Q: The target is a DUF4402 domain-containing protein from Sphingomonadales.

Target sequence: MRTSHIFRPLPMSRSLSALAMLIASAAAPPALAQSTTQAEAEAIVLRPLSFFKVNDLDFGDIIPSNSAGTVTIEPDGSRSRTGGVTLVGDGGAPARFAGLGSFNRQVDISLGSNAIWITGPGTRMRVRTFEIGSTPTAILSTRPTRFRITSPLGNYNFPVGATLEVGANQAPGEYSGTFTITLNYL

Starting binder: MKKEKIVELPNAEVKLIEYEDDPDADDSVIAIFKEIPGAYLVLFIEGDDVNVAYDKEGSGNFYKLKKDNPKLPKKLKKLAEKLLKLYEEFEKED

The two are predicted to dock like this:
Amino acid sequence: MRTSHIFRPLPMSRSLSALAMLIASAAAPPALAQSTTQAEAEAIVLRPLSFFKVNDLDFGDIIPSNSAGTVTIEPDGSRSRTGGVTLVGDGGAPARFAGLGSFNRQVDISLGSNAIWITGPGTRMRVRTFEIGSTPTAILSTRPTRFRITSPLGNYNFPVGATLEVGANQAPGEYSGTFTITLNYL
Amino acid sequence: MKKEKIVELPNAEVKLIEYEDDPDADDSVIAIFKEIPGAYLVLFIEGDDVNVAYDKEGSGNFYKLKKDNPKLPKKLKKLAEKLLKLYEEFEKED
């Protein structure tokens, strides 16, 4: 980056009339024939963000009871429960996303909503408390949370866990829904 | 504007980067391991805050490590300290 202003006008030489001069109009010193200024141009070129889903969020198989409860999938893949819910098998997995951007650039990550509903044969169930498996982990929301692309190659891959609310006497069957995640450069 | 320097270590190539007048980029120190494909250790330096990201397989997780990162193996913590010293020397160069 350079400063581009370089000049004051030249002094005059004078005046040929010097000797005749008398009349003394001092000729002004000659100015430079032109004034030249330089400016720098700079740009930062970023790789476009590419961003895609690798895996859906899956709470696995569960058995409800006459008491409400929750199922939580952690970003690291662990699954836990509270209340009147029993976990079946070793199922369940966090959502996973991958993409490409520019090293060292910050991105804002936000949700379309803080919670969603999944629907099926019975009463819809709420999914909330989406947690990204960043380091450290963070809770995502409709308010952007700021992260940095750390890979020198610009690639990224992250899981997202959440908590499912299961009603008392939840009707059996398959339930599904959607949630959205948005990434933007700052 | 950015200023860069490359330093060779026995097991890693180190790149030191100082950004000037770029509000979105922090100064960084990148270690690429010569014998571990895809692996990197990077420091992001924001004033007095130093964040360390380590990726053994190059998966590219989003990272903002705590200043004290107990998950970082001792060898890598020592390397991070060495990298920070290299940055401090580099920052003083004019």

A: Every structure and outcome here is computed, and none is measured.

Q: I'm curious whether the binder mutations D22E, F44P and K64R leave the target held more firmly.

A: No, less firmly, by prediction, so the starting design stays. Binder Asp22 originally forms a salt bridge with target Arg105, Phe44 rests against target Phe103, Asn104, Arg148 and Thr150, and Lys64 pairs backbones with target Thr135. The variant has no reliable placement. Proline may remove packing and disrupt its strand, though the three effects are inseparable.

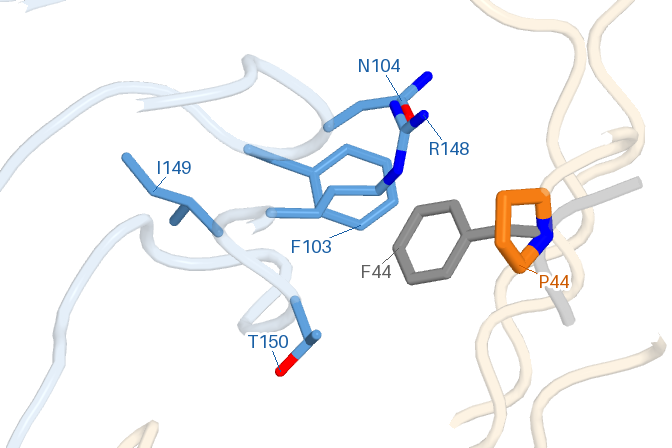
F44P beside target Phe103, Asn104, Arg148 and Thr150, with the old side chain gray, the new orange and target residues blue. Dashes in these pictures mark polar contacts in a single prediction; the text goes by what most predictions agree on, which may be fewer bonds.

Q: Should Y40L, F62R and K66R be avoided?

A: As a set, yes: predicted binding drops. Before the change, binder Tyr40 hydrogen-bonds to target Thr150, Lys66 makes no lasting contact, and Phe62 nestles among target residues including Ile109, Phe147 and Phe158. The new arrangement is uncertain, but charged arginine probably suits that hydrophobic pocket poorly.

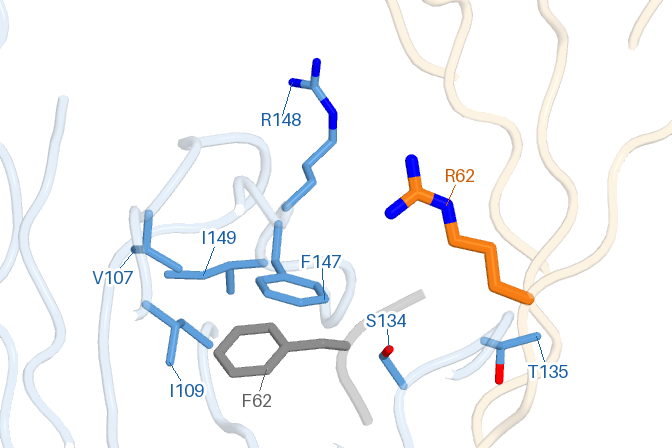
F62R among target Ile109, Phe147 and Ile149.

Q: Does binding rise after I30R, S59L and K64T?

A: No, it is predicted to fall. Binder Ile30 normally lies against target Phe103 and Pro152, a nonpolar patch where arginine may be unwelcome. Binder Ser59 and Lys64 make backbone hydrogen bonds to target Asn155 and Thr135, respectively. No dependable complex shows what their replacements do.

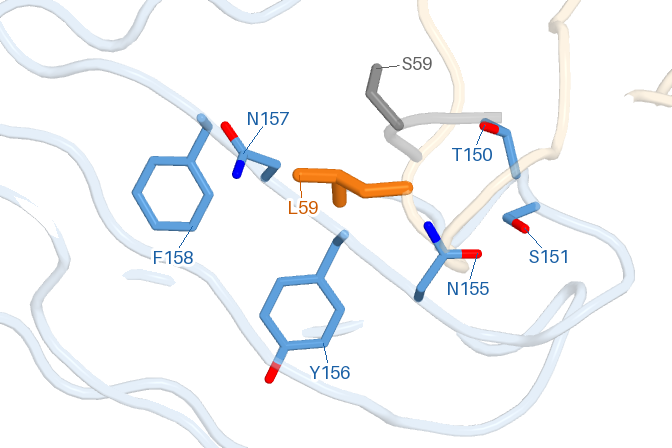
S59L near target Asn155, Tyr156 and Asn157.

Q: How do A25L, D26N and S59Y look for binding?

A: Promising: modelled binding improves, making this the best design so far, and all three carry forward. Binder Leu25 packs against target Asn104 and Arg105, which alanine only grazed. Binder Asn26 replaces a salt bridge to target Arg148 with a hydrogen bond, and Tyr59 trades a backbone bond to target Asn155 for packing against target Ser134 and Thr137. Binder Asp24 also gains a salt bridge with target Arg105. Fuller packing may help, but no mutation can be credited alone.

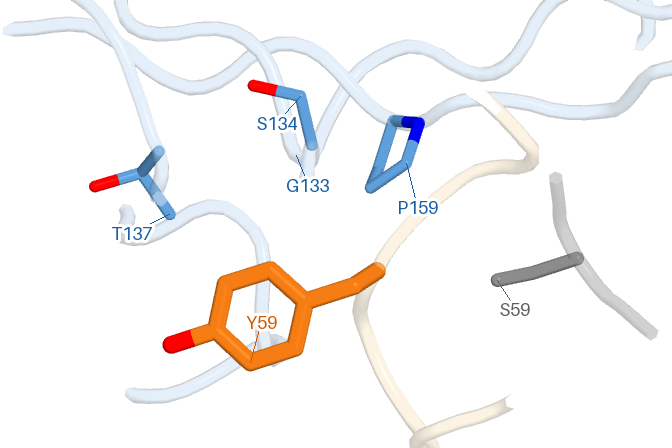
S59Y beside target Ser134 and Thr137.

Q: Are D24Y, N61I and Y63V likely to harm binding?

A: Yes, they are predicted to be very harmful relative to the best design so far. There, binder Asp24 pairs with target Arg105, Asn61 hydrogen-bonds to target Thr150 and Asn157, and Tyr63 leans on target Thr135. The variant cannot be placed reliably; losing the charge and the polar amide may contribute.

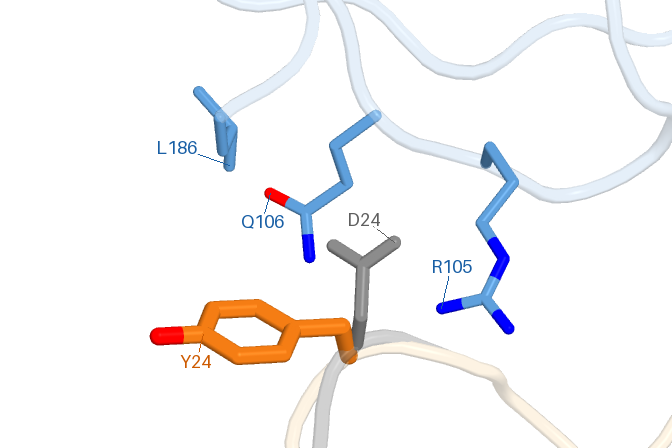
D24Y near target Arg105 and Gln106.

Q: I'd value your view: do E18R, L25G and N61D give a firmer hold?

A: No, the computed hold is much weaker. Binder Glu18 has no regular target partner, but glycine removes the Leu25 side chain that meets target Asn104 and Arg105. Binder Asp61 introduces charge where asparagine bonds to target Asn157's backbone. Either could matter, though the new contacts are unknown.

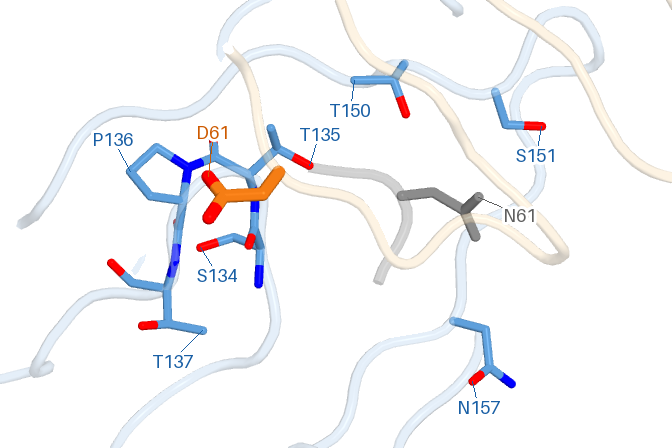
N61D near target Thr150, Ser151 and Asn157.

Q: Should a designer steer clear of S28M, Y54L and K64N?

A: Together, yes: expected binding drops sharply. Beforehand, binder Ser28 touches target Phe103, Tyr54 has no stable contact, and Lys64 lies along target Ala138, Thr145 and Phe147. Methionine might crowd its site and asparagine might lack reach, but no trustworthy structure settles this.

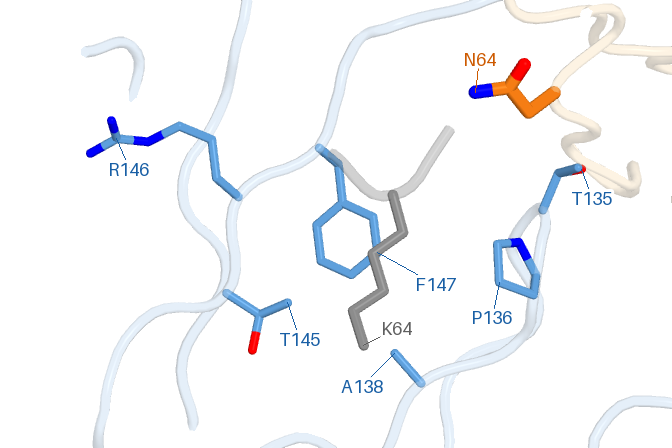
K64N near target Thr135, Ala138, Thr145 and Phe147.

Q: Tell me whether binding rises after N26A, Y59E and N61Y.

A: No, it falls in the prediction. Binder Ala26 keeps the backbone bond to target Asn104 but loses target Arg148, while binder Glu59 and Tyr61 keep none of their predecessors' steady contacts. The binder shifts, and its Glu46 gains a salt bridge with target Arg148, apparently too little compensation.

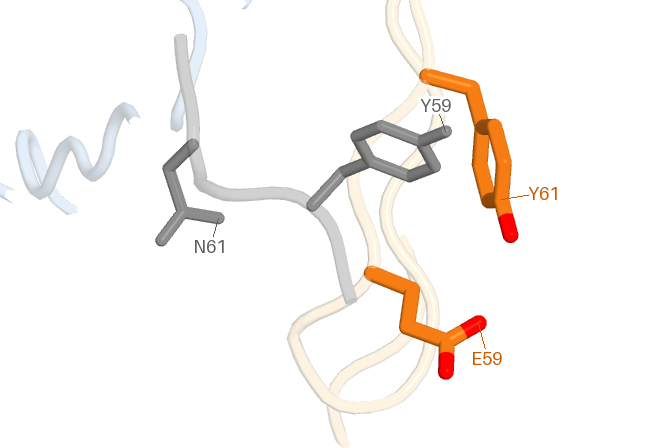
N61Y and Y59E, with no target residue close enough to draw.

Q: What is the outlook for Y19E, D24T and I30W?

A: Poor; predicted binding deteriorates greatly, and the binder's position is unresolved. Binder Tyr19 only brushes target Asn104 to begin with. Threonine cannot preserve binder Asp24's salt bridge with target Arg105, and tryptophan may be too bulky where binder Ile30 meets target Phe103 and Pro152.

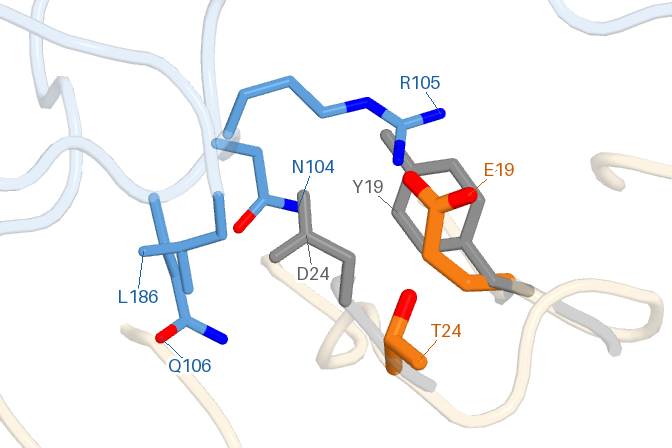
D24T and Y19E near target Asn104, Arg105 and Gln106.

Q: Would N26P, S28V and N61R be harmful?

A: Yes, they are expected to weaken binding. Binder Pro26 retains the backbone bond to target Asn104, and Val28 still meets target Phe103. Binder Arg61, however, exchanges asparagine's hydrogen bonds to target Thr150 and Asn157 for contact with target Thr135, and the binder moves. That lost network is a plausible cause.

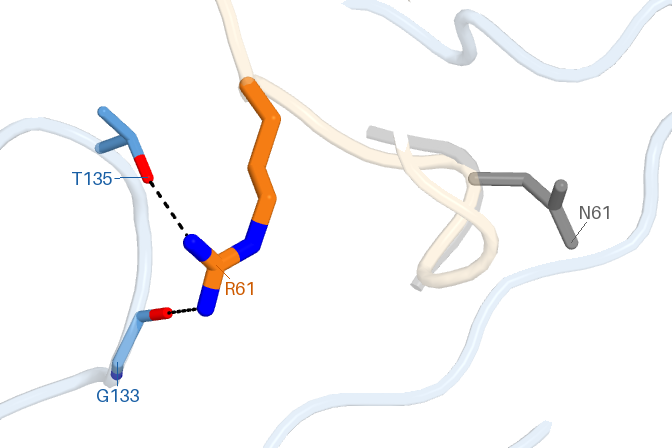
N61R beside target Gly133 and Thr135.

Q: I wonder whether L25Q, F44Q and Y59A tighten the grip on the target.

A: No, the modelled grip is far looser. In the best design so far, binder Leu25 packs against target Asn104 and Arg105, Phe44 against the patch around target Phe103, and Tyr59 against target Ser134 and Thr137. More polar or smaller replacements probably pack less well, although no convincing complex emerges.

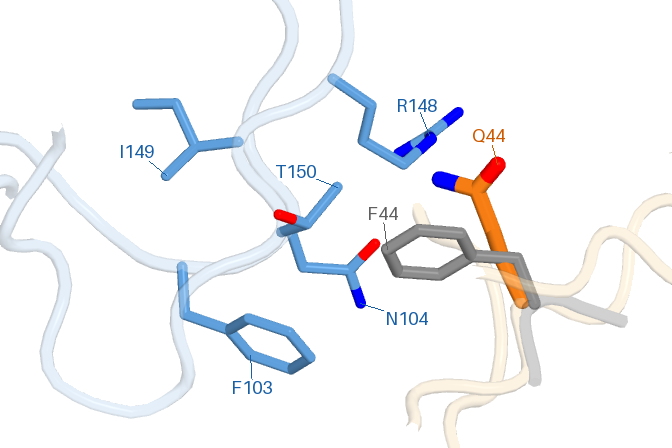
F44Q among target Phe103, Asn104, Arg148 and Thr150.

Q: Should Y19L, Y40D and G60V be avoided?

A: In combination, yes: computed binding drops steeply, with no clear docking arrangement. Binder Tyr19 hardly reaches target Asn104, but aspartate removes the Tyr40 ring that covers target Thr150, Ser151 and Pro152. Binder Gly60 pairs backbones with target Gly133, possibly in a loop shape that valine resists.

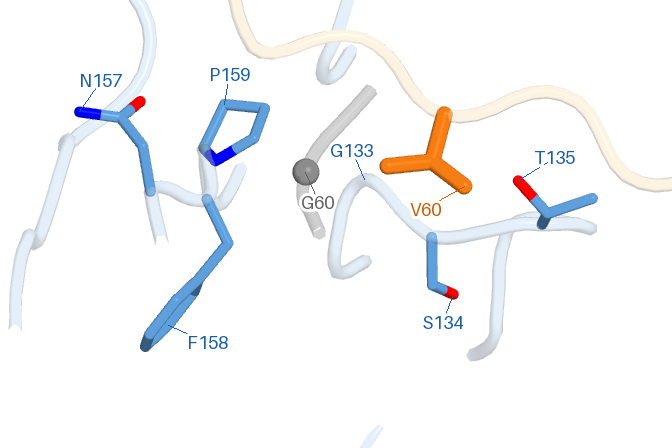
G60V near target Gly133, Ser134 and Asn157.

Q: Does binding go up with F44M, A53E and F62H?

A: No, predicted binding goes down. Binder Met44 keeps phenylalanine's partners, and Glu53 adds a hydrogen bond to target Thr150, which alanine simply touched. But binder His62 leaves the hydrophobic pocket and contacts only target Thr135 as the binder shifts. Its smaller, more polar ring is a likely liability.

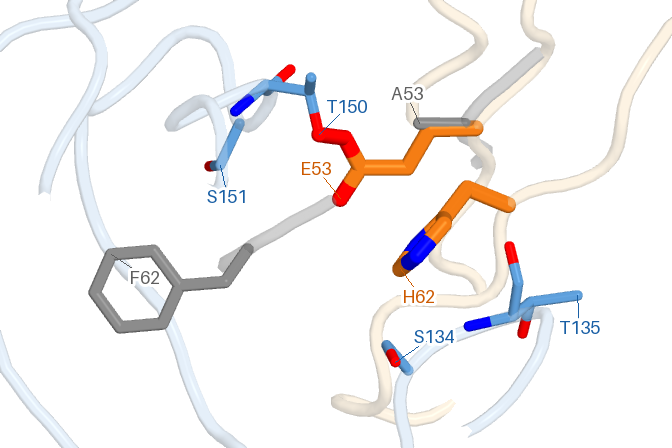
F62H and A53E near target Thr135 and Thr150.

Q: How do I32T, K64E and A80V look?

A: Very promising: predicted binding improves greatly, and all three are kept in the new best design so far. Binder Glu64 preserves lysine's backbone pairing with target Thr135 and forms a salt bridge with target Arg148. Binder Thr32 loses a faint contact with target Pro152, and position 80 still has no steady target contact. Binder Tyr59 now pairs backbones with target Asn157, while Phe62 loses target Val107 and Ile149 but remains in the pocket. The charge pairing is an appealing explanation, though K64E never appears alone.

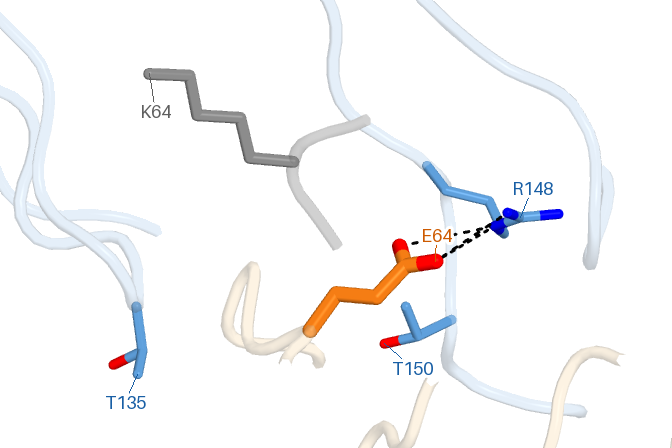
K64E beside target Thr135, Arg148 and Thr150.

Q: Are N26L, Y59L and F62Y likely to hurt binding?

A: Yes, severely, according to the prediction, so they are not kept. Binder Leu26 retains the backbone bond to target Asn104 and adds contact with target Arg148. In the shifted complex, binder Tyr62 is out of the pocket, just grazing target Arg146 and Arg148. Binder Leu59 instead meets target Phe147, Ile149, Tyr156 and Phe158, giving up its backbone bonds. The pocket may tolerate tyrosine's hydroxyl poorly.

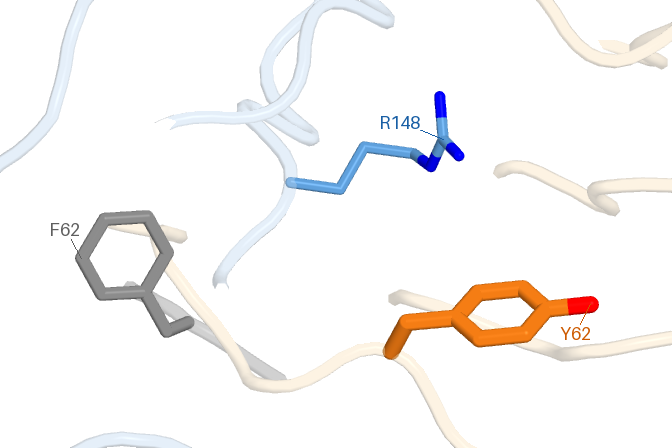
F62Y beside target Arg148.

Q: Which design is best overall?

A: The one combining A25L, D26N, I32T, S59Y, K64E and A80V. It is predicted to bind far better than the start, with a confidently modelled interface.

Its sequence: MKKEKIVELPNAEVKLIEYEDDPDLNDSVIATFKEIPGAYLVLFIEGDDVNVAYDKEGYGNFYELKKDNPKLPKKLKKLVEKLLKLYEEFEKED

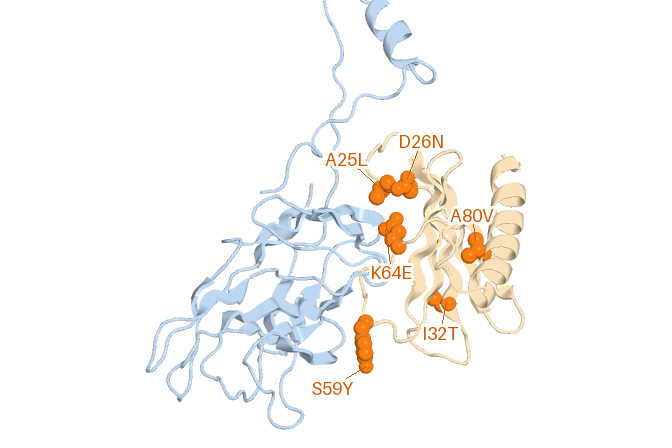
The whole final complex, with the target pale blue, the binder pale orange and side chains that differ from the start as orange spheres.

Q: What does this target want from a binder?

A: The predictions favor phenylalanine at binder position 62, in the pocket lined by target Ile109, Phe147, Tyr156 and Phe158. They also favor a nonpolar and aromatic sheet face, with binder Ile30, Tyr40, Val42 and Phe44 covering target Phe103, Thr150 and Pro152. Around these, acidic binder residues meet the target's arginines: Asp22 and Asp24 pair with target Arg105, and Glu64 with target Arg148. Binder Leu25 adds packing, while the loop containing Tyr59 and Gly60 makes backbone hydrogen bonds to target Asn155, Asn157 and Thr135.

They disfavor designs with more polar residues at binder position 62, proline or glutamine at 44, arginine or tryptophan at 30, or replacements for binder Asp24, Tyr40, Gly60 or Asn61. Because every mutation comes in a group, these preferences for individual positions remain inferences.